The target was anti-sigma F factor.

Target sequence: MENEIKMTFLSKKCNIAVIRNMLGAMLVDNNPTITFINEVKTIVSEAVTNAIVHGYENMDDKYIDLNIKVDSSCISIDIIDCGIGIDDVEKAKEALFSTKSDEERSGLGFTIMEMFSDKMDVISKPNEGTHLHIEKKW

Starting binder sequence: SDEDEKIVAEIVKKFYEPYKPKVKKDGNNKKNKVKEIKKFVKDLYRKIVKVFAKKSKNPEEALRRIDALWDRVKRAIELIIRALLRR

In silico complex, binder last:
Amino acid sequence: MENEIKMTFLSKKCNIAVIRNMLGAMLVDNNPTITFINEVKTIVSEAVTNAIVHGYENMDDKYIDLNIKVDSSCISIDIIDCGIGIDDVEKAKEALFSTKSDEERSGLGFTIMEMFSDKMDVISKPNEGTHLHIEKKW
Amino acid sequence: SDEDEKIVAEIVKKFYEPYKPKVKKDGNNKKNKVKEIKKFVKDLYRKIVKVFAKKSKNPEEALRRIDALWDRVKRAIELIIRALLRR
Repeated sequence: MENEIKMTFLSKKCNIAVIRNMLGAMLVDNNPTITFINEVKTIVSEAVTNAIVHGYENMDDKYIDLNIKVDSSCISIDIIDCGIGIDDVEKAKEALFSTKSDEERSGLGFTIMEMFSDKMDVISKPNEGTHLHIEKKW
Repeated sequence: SDEDEKIVAEIVKKFYEPYKPKVKKDGNNKKNKVKEIKKFVKDLYRKIVKVFAKKSKNPEEALRRIDALWDRVKRAIELIIRALLRR
């Protein structure tokens, strides 16, 4: 089944629960396994948390764009913030496992998103925000 | 709930304790160690999901229970990763 939802919402943490519930309703007709839908919900939770906590530094008056596309082969998820961005994307993605430093803000969120997705692209520059593109095959 | 937290703790103990001795202390191949740890953590997470799916009356109840526990599960995963990397 094909579908697409585009939304813009405030960087308030309470919106994470709203989005998780929306995902449950959006995907029901695809008959996902409990594992699959829980992994999608987890990916989106971590991505939105990244935008709020790291992108916007816990400010709750900024906007996040979330686009979810569903087709017969995969789910595509795009999360966009206009926050502080990421200085070194590759270093941030591996921060939890780095042997040189463990002072980076937690890389656990990126590790979780990577573990549960088939593709994760991070496009970011300092002070230009962050765009996460994530794909998960059925 | 306190019961659901106990279920998660038992699953983590049951699966982590036997795995911990099997992680090789081979300082020469960190990338393989990281890959193995990631695989274990992913498998552990999926086992937690399956247990709640089996113990719940329907998929919606299972998902709600896991949602309520996510912060606890995420912290357990982080602690496991850091402990295994120190070896």

All structures and effects on binding here are a prediction model's estimates, not measurements.

## Mutant 1

My read on editing binder Lys30 to Ser, Val34 to Ser and Ile81 to Asn was a large loss in predicted affinity. Val34 and Ile81 had both rested against target Phe97. Ser34 only grazed that ring, and Asn81 kept only target Leu96. Small polar side chains probably covered this greasy patch poorly. The starting design remained the current lead.

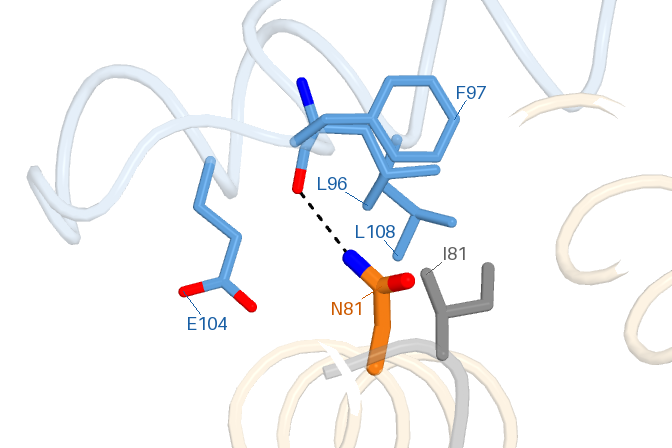
Binder Ile81 to Asn near target Leu96 and Phe97, with the old side chain gray, the new one orange and target residues blue. Throughout, dashed lines are the polar contacts of just the one model drawn; the discussion ignores those that don't recur across predictions.

## Mutant 2

Carrying Trp70 to Ser and Glu78 to Asp, the modelled complex appeared more stable, and this mutant became the current lead. Trp70 had lain against target Thr42 and Ile112 and hydrogen-bonded to Glu46, whereas Ser70 merely brushed target Arg20. Asp78 kept the contact with target Leu108. Elsewhere, binder Lys38 gained target Thr111 and binder Lys42 gained target Phe116. Removing the bulky ring may have let the neighboring helix settle, although neither edit was tested alone.

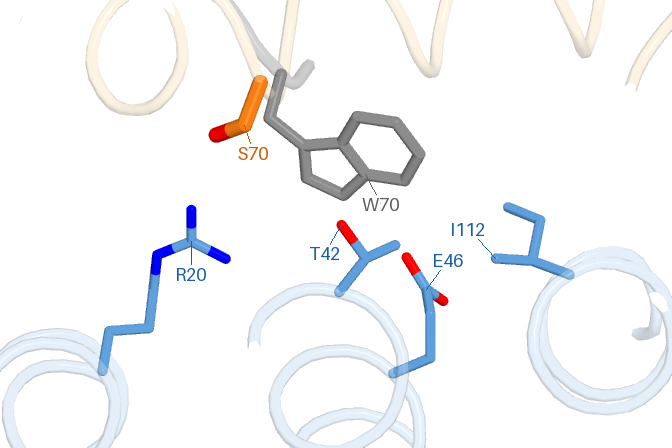
Binder Trp70 to Ser, with target Arg20, Thr42, Glu46 and Ile112.

## Mutant 3

Predicted affinity after Ala62 to Ile and Ile81 to Leu was sharply reduced. Ala62 had skimmed target Ile34, and Ile81 had leaned on target Leu96. The mutant could not be placed reliably, so no new contacts explained why these hydrophobic replacements cost so much.

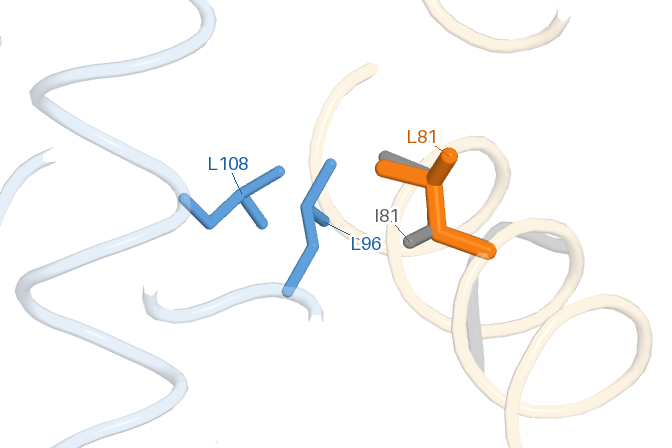
Binder Ile81 to Leu, with target Leu96 and Leu108.

## Mutant 4

Computed affinity following Lys42 to Arg and Ile81 to Val turned out about the same, and neither edit was kept. Lys42 had hydrogen-bonded to the backbone of target Met115 and pressed against Met115 and Phe116, which Arg42 hardly reached. Position 81 traded target Leu96 for Leu108. New packing elsewhere, including binder Val49 on target Asn38, may have offset the losses.

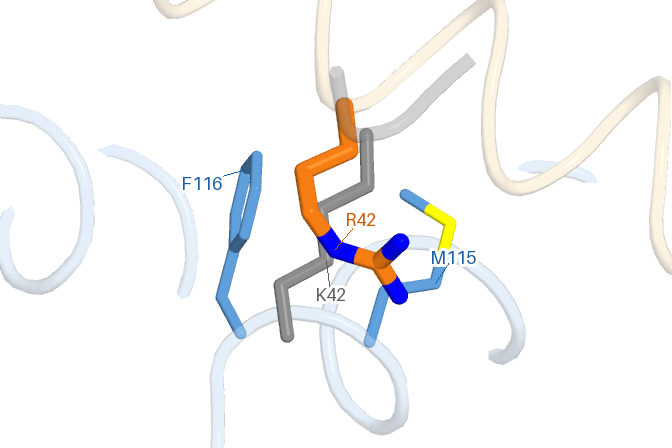
Binder Lys42 to Arg, with target Met115 and Phe116.

## Mutant 5

The modelled interface after Val41 to Ile and Ala53 to Glu was plausibly as stable as before, so the current lead stood. Ile41 met target Met115 just as valine had, and Glu53 reached target Ile34 more fully than alanine. Against that, binder Lys42 lost its hold on target Met115.

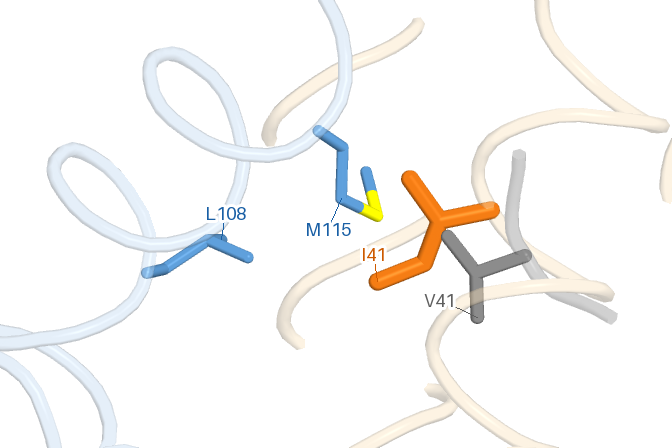
Binder Val41 to Ile, with target Leu108 and Met115.

## Mutant 6

I read Tyr45 to Arg, Ile81 to Ala and Leu85 to Ile as a large loss in predicted affinity. Tyr45 had hydrogen-bonded to target Thr42 and touched Phe116, while binder Ile81 and Leu85 had covered target Leu96. No trustworthy bound arrangement emerged, perhaps because separate hydrophobic patches were disturbed at once.

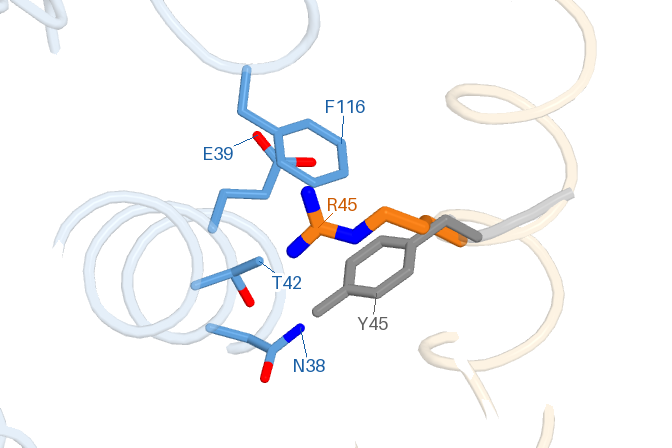
Binder Tyr45 to Arg, laid onto the earlier design's pose, with target Asn38, Glu39, Thr42 and Phe116.

## Mutant 7

With Asp67 to Phe and Lys74 to Pro, the computed complex appeared far less stable than the current lead's. Asp67 had formed salt bridges with target Arg20 and Lys41, and binder Lys74 with target Glu46. The mutant's placement was uncertain, but both charges were gone, and proline, which lacks a backbone amide hydrogen, may also have disrupted the helix.

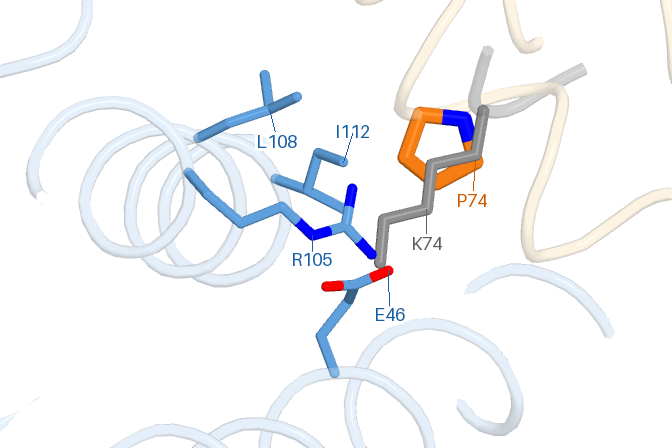
Binder Lys74 to Pro, with target Glu46, Leu108 and Ile112.

## Mutant 8

Expected affinity after Ala62 to Met and Leu85 to Ile was greatly reduced. Met62 pressed on target Ile34, which alanine had only skimmed, and position 85 shifted from target Leu96 to Phe97. Binder Pro59 lost target Ile34, and binder Val49 lost target Thr35. Both mutants that enlarged Ala62 fared badly, suggesting crowding, but each also carried another edit.

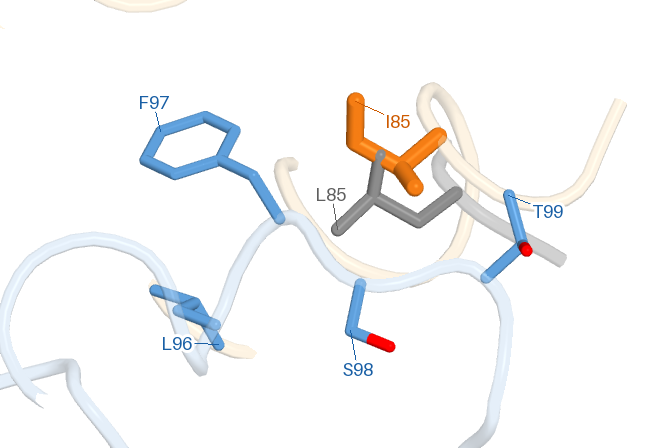
Binder Leu85 to Ile, with target Leu96 and Phe97.

## Mutant 9

Predicted affinity following Ser70 to Arg and Leu85 to Arg came out essentially unchanged, and the edits were dropped. Arg70 reached beyond serine to hydrogen-bond with target Asn38 and Thr42, but approached the like charge of target Arg20. Arg85 kept target Leu96, added Phe97 and bonded to the target backbone at Ala95 and Leu96. Repulsion and the cost of stripping water from charged groups may have cancelled these gains.

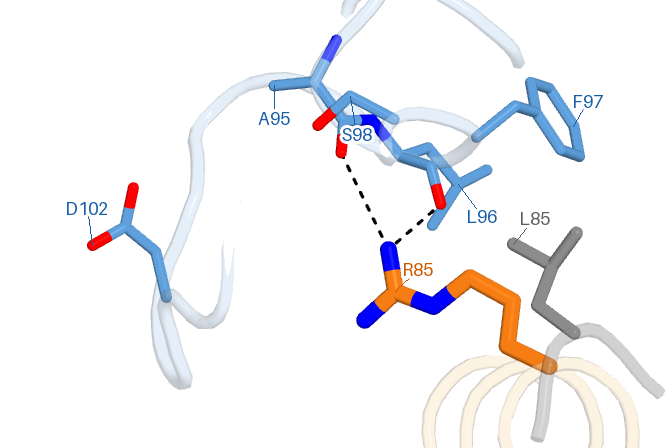
Binder Leu85 to Arg, with target Ala95, Leu96 and Phe97.

## Mutant 10

After Ala53 to Glu and Lys74 to Arg, the modelled interface was plausibly more stable, making this the current lead. Arg74 preserved lysine's salt bridge to target Glu46 and its contact with Ile112, and also reached Leu108. Glu53 again made fuller contact with target Ile34. Since Glu53 had brought no evident gain in mutant 5, arginine was the likelier contributor, though it was not isolated.

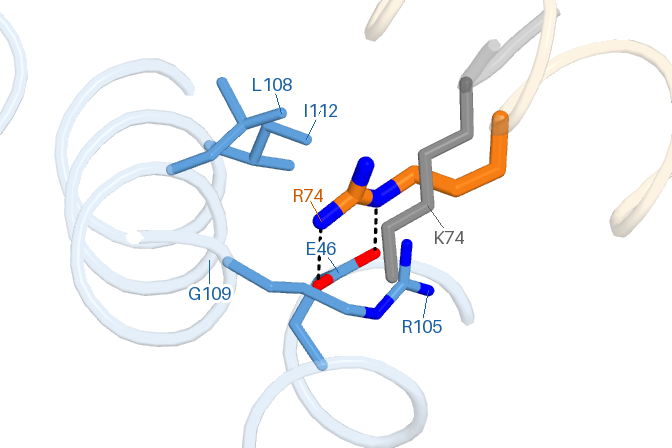
Binder Lys74 to Arg, with target Glu46, Leu108 and Ile112.

## Mutant 11

My read on Pro59 to Tyr and Arg74 to Glu was a loss in computed affinity. Tyr59 kept target Ile34 and added a hydrogen bond to the backbone of target Pro32, while binder Leu63 lost target Ile34 and Ile37. Glu74 replaced the salt bridge with a negative charge beside target Glu46, a likely source of repulsion.

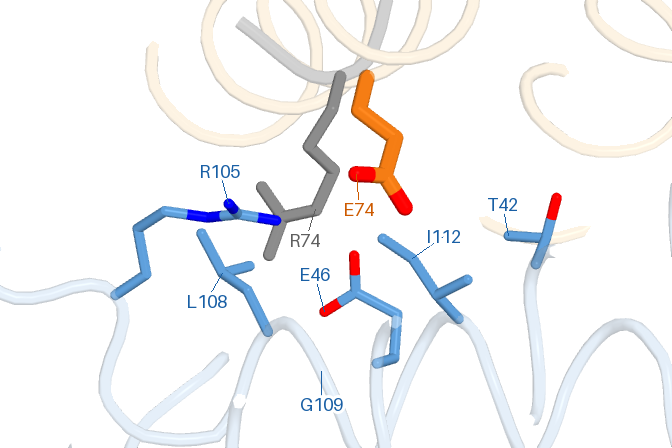
Binder Arg74 to Glu, with target Glu46, Leu108 and Ile112.

## Mutant 12

Carrying Asn32 to Leu, Lys38 to Ile and Lys42 to Arg, the predicted complex appeared about as stable as before, and the current lead stayed. Position 32 made no lasting contact in either form. Ile38 gave up a salt bridge to target Glu114 but still lay against Thr111 and Met115. Arg42 held target Phe116 and let go of Met115.

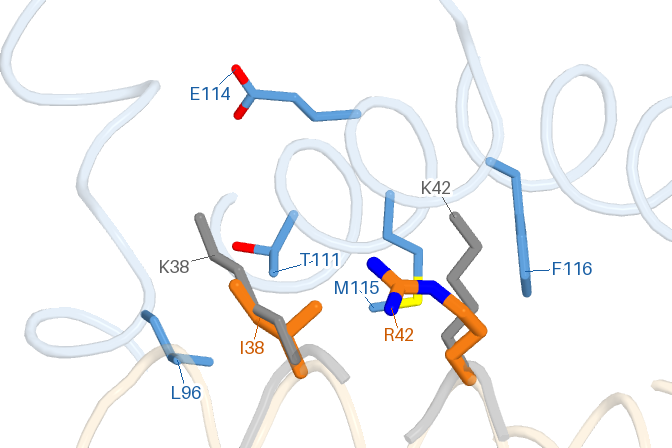
Binder Lys38 to Ile and Lys42 to Arg, with target Thr111, Glu114, Met115 and Phe116.

## Mutant 13

Modelled affinity after Lys31 to Arg, Tyr45 to Glu and Ser70 to Val was reduced. Position 31 lost a faint contact with target Phe97, and Val70 sat more firmly on target Arg20. Where Tyr45 had packed against target Thr42 and Phe116, Glu45 kept Phe116 and hydrogen-bonded to target Asn38 and Thr42. Those bonds may not have repaid putting a charge in the ring's place.

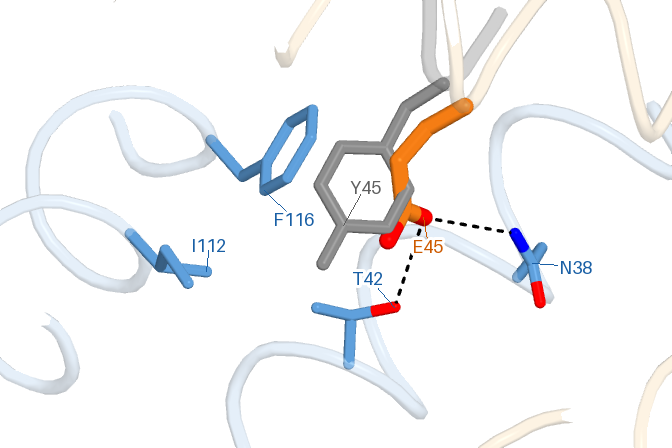
Binder Tyr45 to Glu, with target Asn38, Thr42 and Phe116.

## Mutant 14

Predicted affinity following Lys31 to Tyr and Val41 to Tyr turned out much lower. Tyr31 lost lysine's light touch on target Phe97. Tyr41 spread from valine's partner, target Met115, onto Ile112 and Phe116, while binder Ile81 came away from target Leu96. The large ring may have acted as a wedge where valine and isoleucine had fitted.

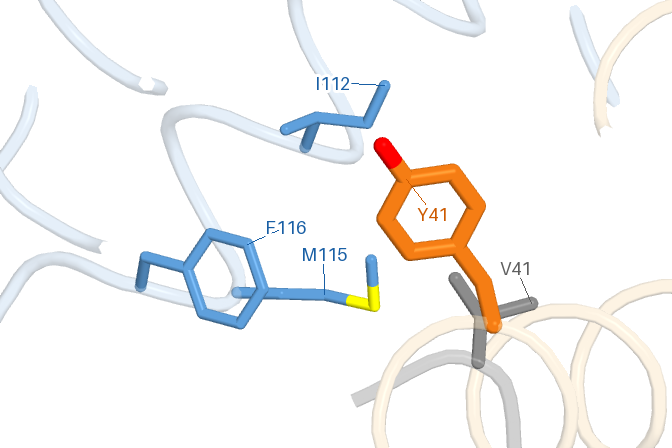
Binder Val41 to Tyr, with target Ile112, Met115 and Phe116.

## Mutant 15

The computed interface after Glu53 to Gln, Arg74 to Leu and Arg82 to Ile was plausibly far less stable. Gln53 retained target Ile34, and position 82 exchanged a glancing contact with target Arg105 for packing on Thr99. Leu74 still touched target Glu46 and Ile112 but could not form the salt bridge, again suggesting that charge mattered here.

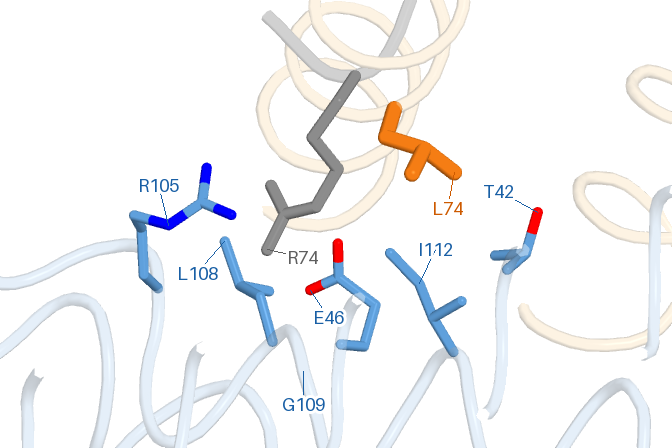
Binder Arg74 to Leu, with target Thr42, Glu46 and Ile112.

## Mutant 16

I read Lys38 to Ile and Lys42 to Arg as making no real difference to predicted affinity, and the pair was not kept. Ile38 stayed on target Thr111 and Met115, and Arg42 on target Met115 and Phe116. As in mutant 12, the lysines' salt bridge to target Glu114 and backbone hydrogen bond to Met115 seemed dispensable.

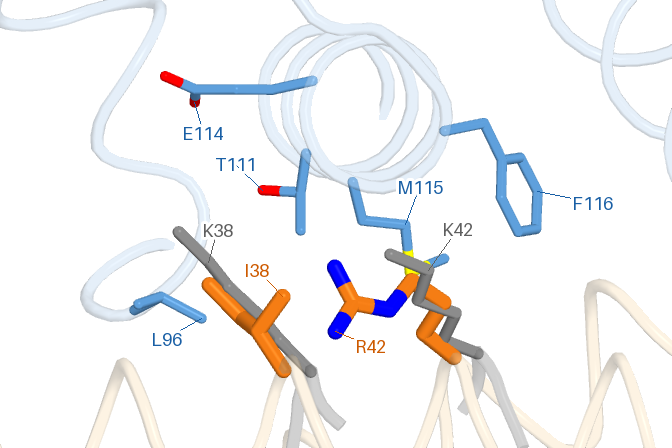
Binder Lys38 to Ile and Lys42 to Arg, with target Thr111, Glu114, Met115 and Phe116.

## Mutant 17

With Lys38 to Ile, Ile81 to Val and Arg87 to Leu, the modelled complex appeared more stable, and this mutant became the current lead. Ile38 again kept lysine's packing without its salt bridge. Val81 drew back from target Leu96 and Leu108, and position 87 had no persistent contact before or after. Binder Val34 and Ile37 now closed on target Leu96, so repacking around that loop may explain the gain, which could not be assigned to one edit.

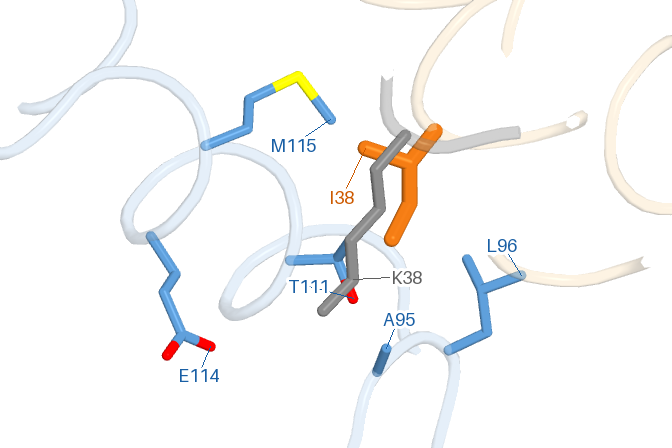
Binder Lys38 to Ile, with target Leu96, Thr111, Glu114 and Met115.

## Mutant 18

Expected affinity after Leu63 to Pro and Arg74 to Ser fell steeply. Leu63 had covered target Ile34 and Ile37, and Arg74 had paired with target Glu46. No dependable binding geometry was found. Lost packing, a lost salt bridge and a proline within the helix could all have contributed.

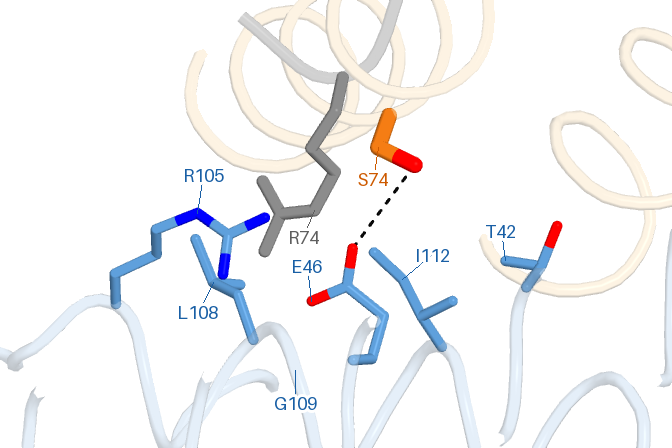
Binder Arg74 to Ser, with target Glu46, Leu108 and Ile112.

## Mutant 19

Computed affinity following binder Ile37 to Phe and Pro59 to Ile turned out about level, so neither edit was retained. Phe37 extended from target Leu96 onto Leu108, Thr111 and Met115. Ile59 kept proline's contact with target Ile34, but binder Leu63 lost its own. Gains at one end of the interface may have balanced losses at the other.

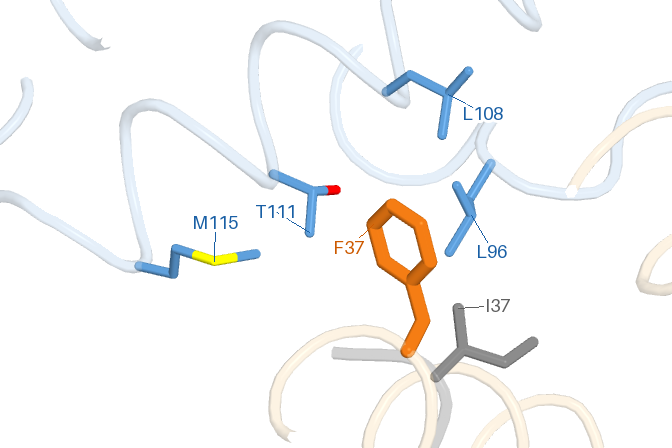
Binder Ile37 to Phe, with target Leu96, Leu108, Thr111 and Met115.

## What the target wants

The best design was mutant 17, predicted to bind far better than the start. It carried Lys38 to Ile, Ala53 to Glu, Trp70 to Ser, Lys74 to Arg, Glu78 to Asp, Ile81 to Val and Arg87 to Leu.

Final binder sequence: SDEDEKIVAEIVKKFYEPYKPKVKKDGNNKKNKVKEIIKFVKDLYRKIVKVFEKKSKNPEEALRRIDALSDRVRRAIDLIVRALLRL

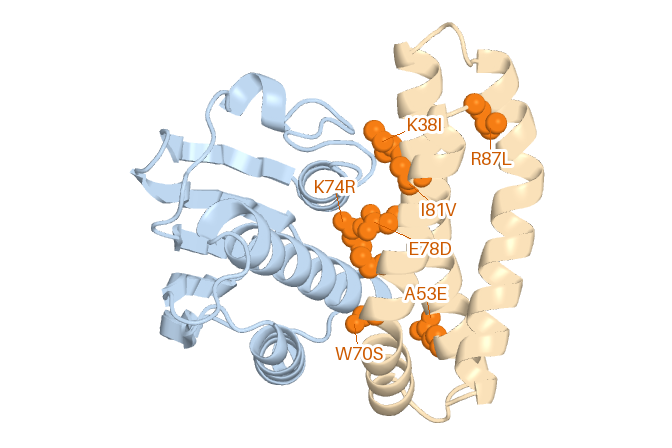
The whole final complex, with the target pale blue, the binder pale orange and side chains that differ from the start as orange spheres.

Because edits came in groups, the preferences at single positions are inferences. The predictions favor matched charges along the binder's third helix: a positive residue at 74, probably best as arginine, facing target Glu46, and aspartate at 67 facing target Arg20 and Lys41.

They also favor hydrophobic side chains that fit. Binder Val34 and Ile37 covered target Leu96, binder Ile38 and Val41 covered target Met115, and the ring of binder Tyr45 lay on target Thr42 and Phe116. Binder Val49, Glu53, Pro59 and Leu63 surrounded target Ile34. Polar support came from binder Arg46, paired with target Glu39, and binder Arg82, bonded to the target backbone at Asp102 and Glu103. A small serine sufficed at binder position 70.

The predictions disfavor binders that lose the positive charge at 74, put proline within the third helix, place a charge at 45, add much bulk at 41 or 62, or turn 34 and 81 polar. Extra contacts alone often brought no predicted gain, so shape and charge matching appear to be the better guides.